# Mutating a Nanobody Against Pin4

The target is peptidyl-prolyl cis-trans isomerase pin4.

Target sequence: MAPKNNAKGGDKKGKGKDASEGDKGKGGGKGLKPATSINVRHILCEKFSKKEEALEKLRNGAKFDDVAREYSEDKARQGGSLGWKVRGSLNADFEKAAYELEPSTTANPKYVEVKTGFGYHIIMVEGRK

Starting nanobody, numbered sequentially like the target: EVQLVESGGGLVQPGGSLRLSCAASGFTFSDYAMSWVRQAPGKGLEWIGTISKSGRTLYNPSLKSLVTISRDNSKNTLYLQMNSLRAEDTATYYCAASEGVMASRHDLGDAYWGQGTTVTVSS

In silico complex, binder last:
Amino acid sequence: MAPKNNAKGGDKKGKGKDASEGDKGKGGGKGLKPATSINVRHILCEKFSKKEEALEKLRNGAKFDDVAREYSEDKARQGGSLGWKVRGSLNADFEKAAYELEPSTTANPKYVEVKTGFGYHIIMVEGRK
Amino acid sequence: EVQLVESGGGLVQPGGSLRLSCAASGFTFSDYAMSWVRQAPGKGLEWIGTISKSGRTLYNPSLKSLVTISRDNSKNTLYLQMNSLRAEDTATYYCAASEGVMASRHDLGDAYWGQGTTVTVSS
Repeated sequence: MAPKNNAKGGDKKGKGKDASEGDKGKGGGKGLKPATSINVRHILCEKFSKKEEALEKLRNGAKFDDVAREYSEDKARQGGSLGWKVRGSLNADFEKAAYELEPSTTANPKYVEVKTGFGYHIIMVEGRK
Repeated sequence: EVQLVESGGGLVQPGGSLRLSCAASGFTFSDYAMSWVRQAPGKGLEWIGTISKSGRTLYNPSLKSLVTISRDNSKNTLYLQMNSLRAEDTATYYCAASEGVMASRHDLGDAYWGQGTTVTVSS
């Protein structure tokens, strides 16, 4: 049972600035429409060498969620899925990288690497809204 | 059935220290990230910090120098050490367990939560 929360004003950063959109690049991400939530997966490995093994599997065509089940030290049983997360709800460096990704599928993932205080992440996004 | 039970709260004088404990059962503790969150009377939830399965920690920057989070996986117990307590540290302190470390200070909706332990700092 969660305690009462006071999560009003959920977006703490964002100044309501303009968003320039209009093109979509593959892998680039700078032309993405603004989003306030993403559906995100990741593979977390504390050791660099384990993350490199996971990357090798992805480069060889393994599905992202299968690699996460084998290699991830976070959410492995869910194939690395964090589900839908609102902007501001994730680690800042992780979130910045994730919001720049084009959506993709676990069978044909577009992904990026980020290091946080928890270790090495490989991140993909399945949806934006 | 999952249970998280906080203890160690109580009345403490300003400048004092407390160590809170969170005893966990009903799940594989070592597979979960653990967080401490507090709520002062009439205020919203304030994330204190999160400790990963392997013991890596991240803290709320405003509290980083005042608190230490640790865990003992052999005892299924999470700890919060608080030092130099002040009146503004009066709150109900909750532990939470999540399968991911990426839960933010805004949304621990998939987390299991304890019932809380109350700390009152009064001169």

The structures here are computed, so every effect on binding is a prediction rather than a measurement.

## 1. G100S

The starting nanobody has no reliable pose, so Gly100 in its CDR3 loop has no assignable contacts. What does G100S do?

It is predicted to boost binding, and this design becomes the incumbent, the one to build on and beat. Ser100 hydrogen-bonds to target Asp74 and rests against Lys75. Serine probably helps by adding a hydroxyl and restraining the loop.

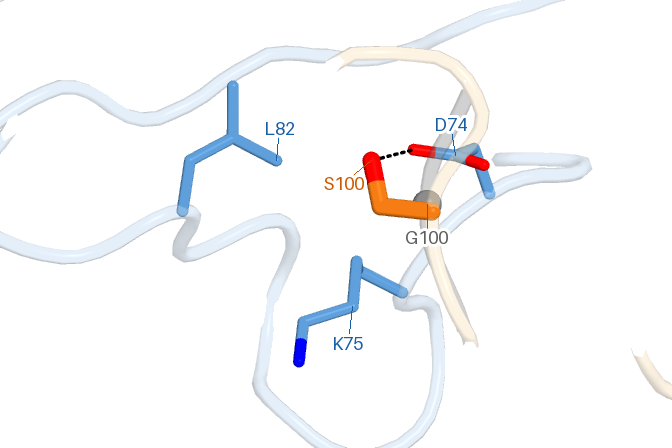
G100S near target Asp74, Lys75 and Leu82, with the old residue gray, the new orange and the target blue. Here and below, any dashes link polar atoms that lie close in one sampled model; the description keeps to bonds found in a majority of the models.

## 2. K53R, E99T, D107I

Binder Lys53 grazes target Glu73, while Glu99 forms salt bridges with target Lys75 and Arg77, and Asp107 with target Lys85. How do K53R, E99T and D107I fare?

The modelled interaction gets weaker. Arg53 hydrogen-bonds to the Glu73 backbone, but Thr99 and Ile107 make only faint contacts. The lost salt bridges probably outweigh that gain.

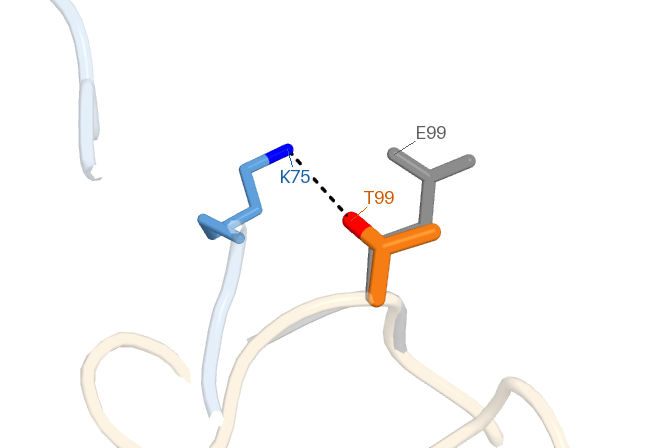
E99T beside target Lys75, with the old binder laid onto the new pose.

## 3. L58T, S100T, M102N

Binder Leu58 lies against target Phe118, Ser100 bonds to target Asp74, and Met102 nestles among the target's His42, Leu82, Phe94 and His121. What follows from L58T, S100T and M102N?

By the model, this design is far less likely to bind, and no dependable pose emerges. Polar replacements may suit those hydrophobic contacts poorly, though any of the mutations could be responsible.

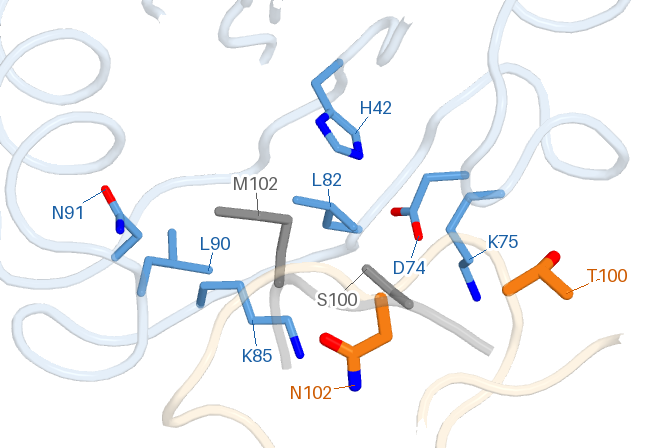
M102N and S100T on the incumbent's pose, near target His42, Asp74 and Leu82.

## 4. R56V, V101Y, A103D

In CDR2, Arg56 pairs with target Glu46 and touches Phe118. Binder Val101 also touches Phe118 and bonds through its backbone to target Asp74, while Ala103 skims target Lys85. What about R56V, V101Y and A103D?

Together they are predicted to diminish binding sharply. The pose becomes uncertain, perhaps through a lost salt bridge or crowding by tyrosine.

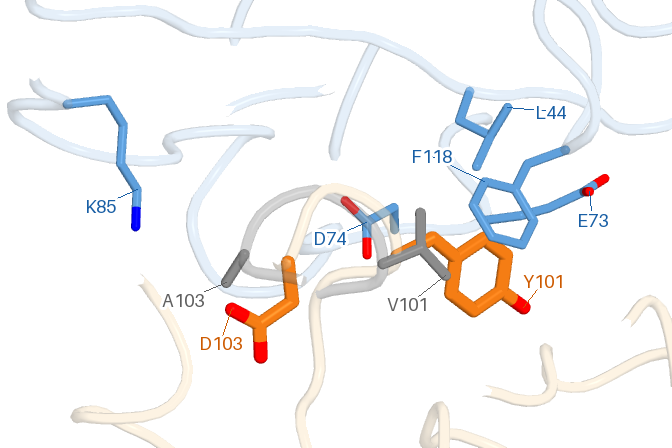
V101Y and A103D near target Asp74, Lys85 and Phe118.

## 5. R56F, V101M, M102V

Binder Arg56 and Val101 share target Phe118, and Met102 reaches target Phe94. What if R56F, V101M and M102V put different hydrophobic groups there?

The modelled interaction gets much weaker, with no settled pose. Hydrophobicity alone seems insufficient: shape or the arginine's charge may matter too.

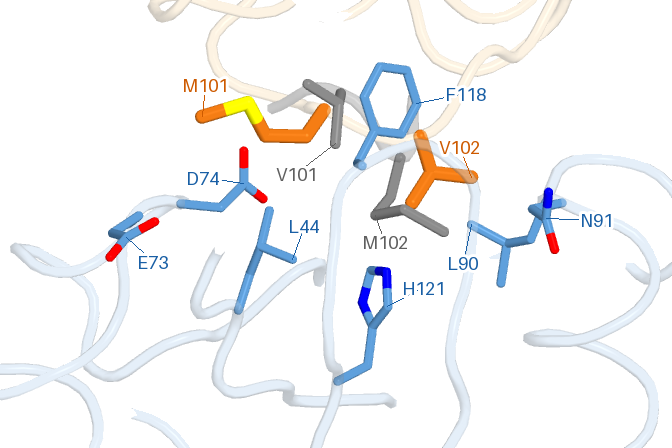
M102V and V101M on the incumbent's pose, near target Asp74, Phe118 and His121.

## 6. S100N, V101K, H106S

Binder Ser100 and Val101 both hold target Asp74, and His106 leans on target Ser89. Where do S100N, V101K and H106S lead?

Predicted binding falls steeply, and the nanobody cannot be placed reliably. Despite the nearby aspartate, lysine may be too long and polar to replace valine, although its effect is not isolated.

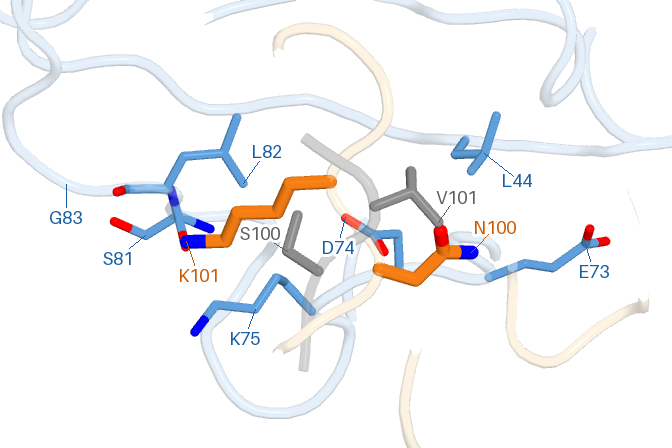
V101K and S100N on the incumbent's pose, near target Leu44, Glu73 and Asp74.

## 7. E99D, S100G, V101A

The binder's Glu99, Ser100 and Val101 together engage target Asp74, Lys75, Arg77 and Phe118. What happens when E99D, S100G and V101A shorten them?

The model finds binding far less likely and offers no trustworthy pose. The smaller residues plausibly fall short of their partners.

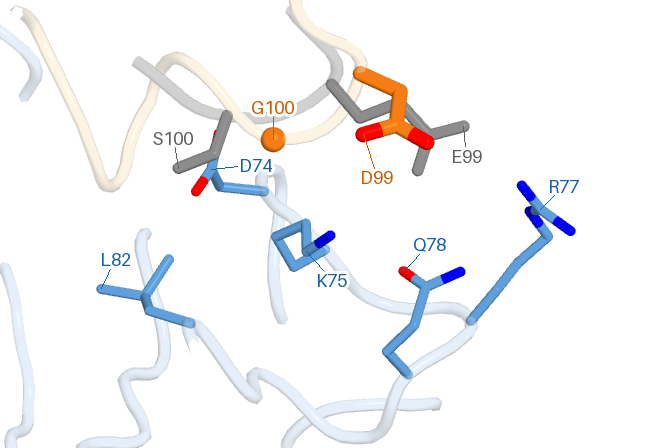
E99D and S100G on the incumbent's pose, near target Asp74, Lys75 and Arg77.

## 8. R105L

Arg105 in CDR3 only brushes target Ser89 and Asn91. Does R105L matter?

It does: the modelled interaction gets stronger, giving a new incumbent. Leu105 merely grazes target Gly9, but the pose shifts, bringing binder Leu45, Ser104 and Asp107 against target Asn5, Ser89 and Lys85, respectively. The benefit therefore looks indirect.

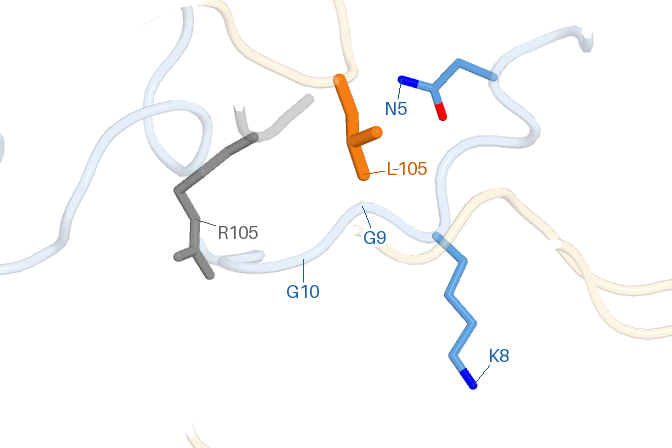
R105L near target Asn5, Lys8 and Gly9, with the old binder laid onto the new pose.

## 9. S104E

Binder Ser104 now sits against target Ser89. How does S104E play out?

It is predicted to diminish binding greatly. The nanobody moves, Glu104 only skims target Ser89, Leu90 and Asn91, and binder Leu45 leaves target Asn5. This close approach probably needs a small, uncharged residue.

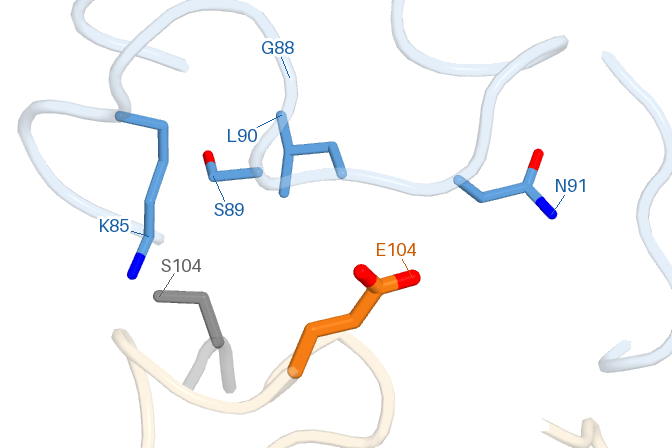
S104E beside target Ser89, Leu90 and Asn91.

## 10. M102I, A103T, H106T

Binder Met102 now contacts target His42, Leu82, Leu90 and Phe94. Ala103 lightly touches target Lys85, and His106 target Val86 and Ser89. What do M102I, A103T and H106T bring?

This design is more likely to bind, by the model, and becomes the incumbent. In a shifted pose, Ile102 meets target Leu90, Asn91 and Phe94 and forms a backbone-to-backbone hydrogen bond with Asn91. Both threonines make slight contact. Binder Asp31 gains a salt bridge to target Arg77, while Ser52 and Ser54 in CDR2 lose contacts. Branched residues may favor an extended backbone, but the credit cannot be divided.

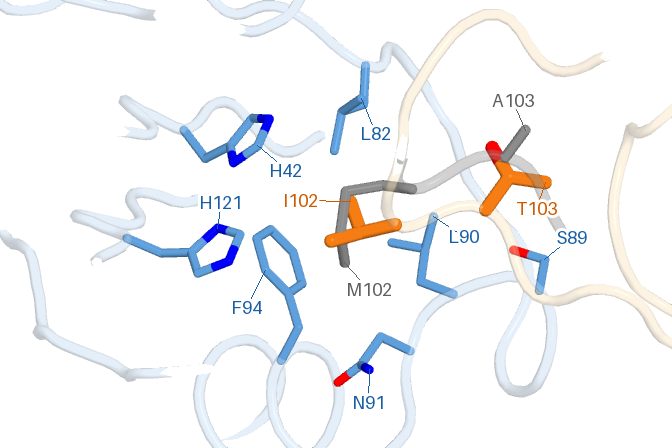
M102I and A103T near target Leu90, Asn91 and Phe94.

## 11. D31G, E99Y, D110S

Binder Asp31, Glu99 and Asp110 form salt bridges with target Arg77, Lys75 and Lys85, respectively. What comes of D31G, E99Y and D110S?

The modelled interaction gets far weaker. The pose moves, Gly31 and Ser110 lack stable partners, and Tyr99 hardly reaches Lys75. As in design 2, these basic target residues appear to want acidic partners.

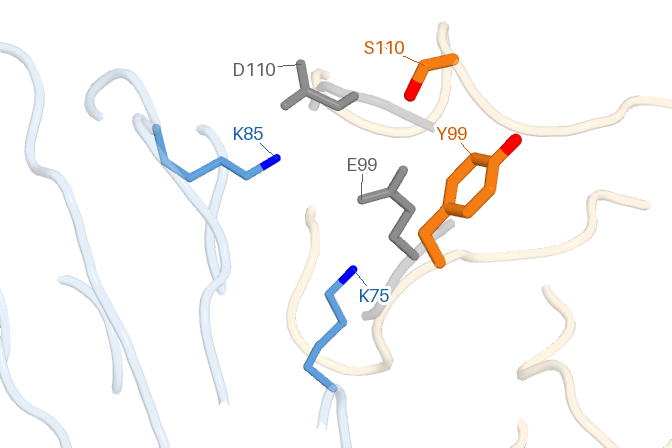
E99Y and D110S with target Lys75 and Lys85.

## 12. L58V

Leu58 in CDR2 covers target Gly117 and Phe118. What does trimming it with L58V do?

The mutation is predicted to boost binding and joins the incumbent. Val58 keeps Phe118, and as the pose adjusts, binder Leu45, Trp47 and Ser100 settle against target Pro3, Phe118 and Lys75, respectively. A shorter hydrophobic side chain may let the framework approach.

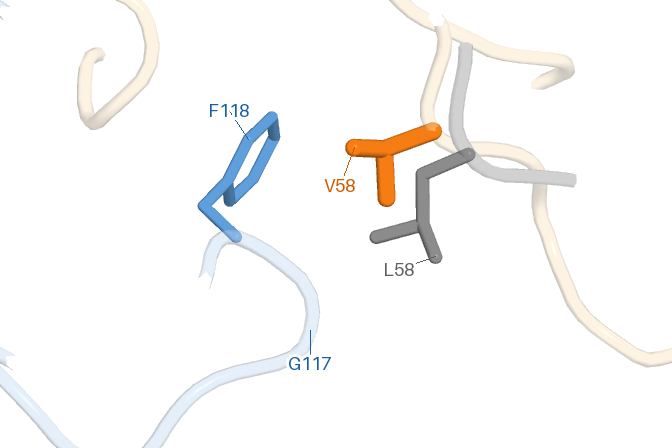
L58V beside target Gly117 and Phe118.

## 13. S100K

Binder Ser100 bonds to target Asp74 and touches Lys75. How is the positive charge of S100K received?

Binding becomes much less likely in the model, which finds no convincing pose. Lysine could pair with aspartate, but its bulk or repulsion from Lys75 may prevail.

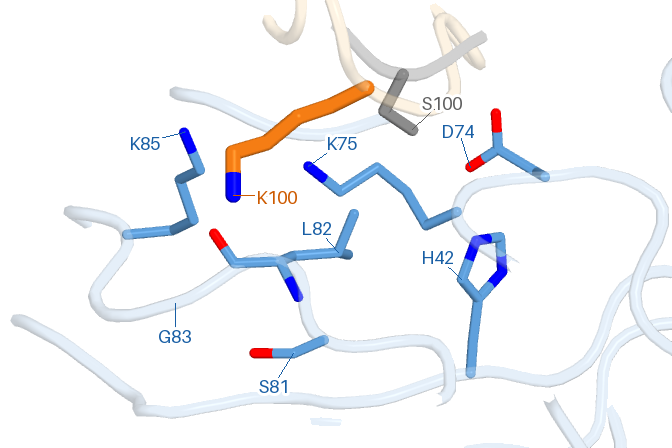
S100K on the incumbent's pose, near target Asp74, Lys75 and Leu82.

## 14. S100T

S100T keeps a hydroxyl where serine meets target Asp74 and Lys75, and adds a methyl group. Which way does it go?

The modelled interaction weakens markedly. Thr100 still bonds to Asp74 and now touches target Leu82, but binder Trp47 leaves target Phe118, and Val101 loses its packing against Asp74. The methyl may nudge the loop out of its fit.

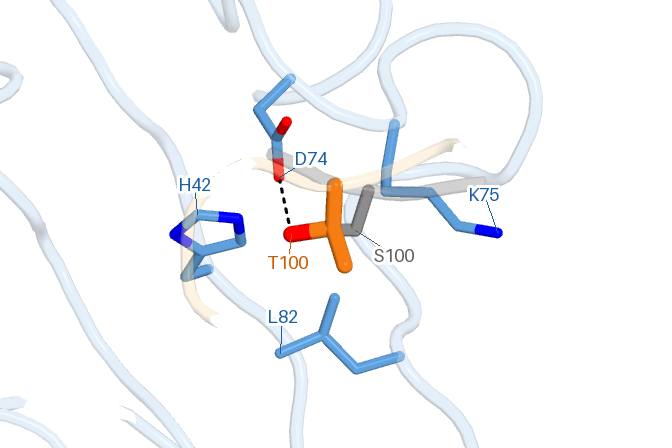
S100T among target His42, Asp74, Lys75 and Leu82.

## 15. G109S

Gly109 in CDR3 makes glancing contact with target Gly88 and Ser89. What should we expect from G109S?

A large drop in binding is predicted. Ser109 finds no lasting partner, the pose shifts, and binder Trp47 and Val101 lose the same packing as in design 14. Glycine may permit a backbone shape that serine disfavors.

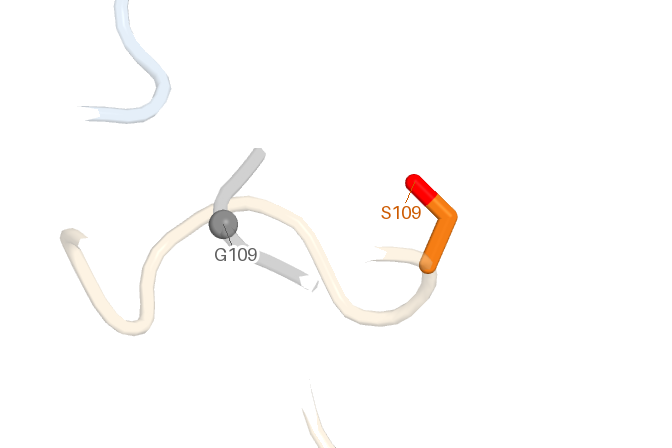
G109S, with the old binder laid onto the new pose.

## 16. V101Y

Binder Val101 lies against target Asp74 and Phe118, its backbone bonded to the former. What does V101Y do alone?

It leaves the design far less likely to bind, by the model, with no clear pose. Tyrosine is probably too large, which could also explain design 4.

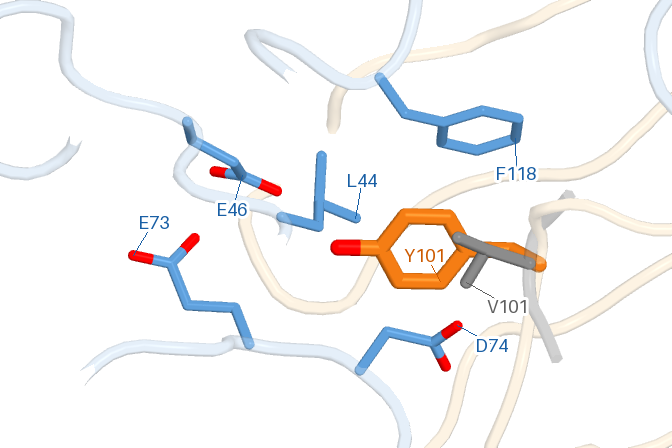
V101Y near target Leu44, Asp74 and Phe118.

## 17. D107E

Binder Asp107 rests on target Gly88. Does lengthening it with D107E change anything?

Predicted binding stays about level, and the incumbent remains. Glu107 grazes target Lys8 and Gly88. Binder Leu108 gains contact with target Ser89 while Ser100 loses target Lys75, possibly an even trade.

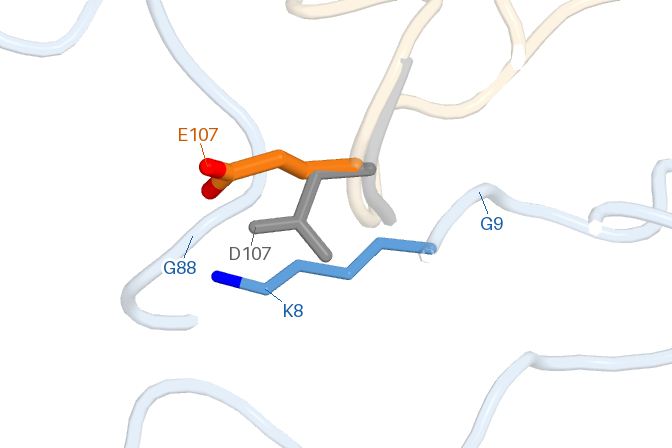
D107E near target Lys8, Gly9 and Gly88, with the old binder laid onto the new pose.

## What pin4 wants from a binder

The best overall is design 12, carrying L58V, G100S, M102I, A103T, R105L and H106T. It has a confidently modelled interface and is predicted to bind far better than the start.

Final sequence: EVQLVESGGGLVQPGGSLRLSCAASGFTFSDYAMSWVRQAPGKGLEWIGTISKSGRTVYNPSLKSLVTISRDNSKNTLYLQMNSLRAEDTATYYCAASESVITSLTDLGDAYWGQGTTVTVSS

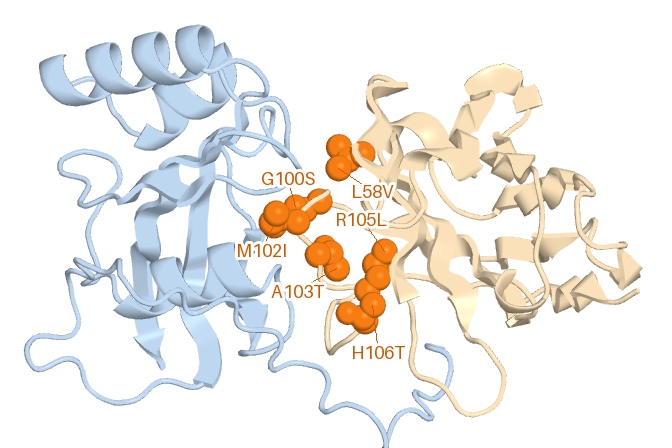
The final complex, with the target pale blue, the binder pale orange and mutated side chains as orange spheres.

The predictions favor a closely fitted CDR3: serine at 100 and compact valine at 101 against target Asp74, and a hydrophobic residue at 102 against target Phe94 and His121. The backbones of binder Ile102, Ser104 and Leu108 bond to those of target Asn91, Ser89 and Gly88, respectively.

Around this core, binder Trp47, Thr50 and Val58 gather on target Phe118, and framework residues meet the target's N-terminus. Complementary charges are favored too, with binder Arg56, Glu99 and Asp110 facing target Glu46, Lys75 and Lys85, although these were only mutated in combinations.

The predictions disfavor enlarging Ser100, even to threonine, as well as tyrosine at 101, glutamate at 104, serine at 109, and removing several salt bridges at once.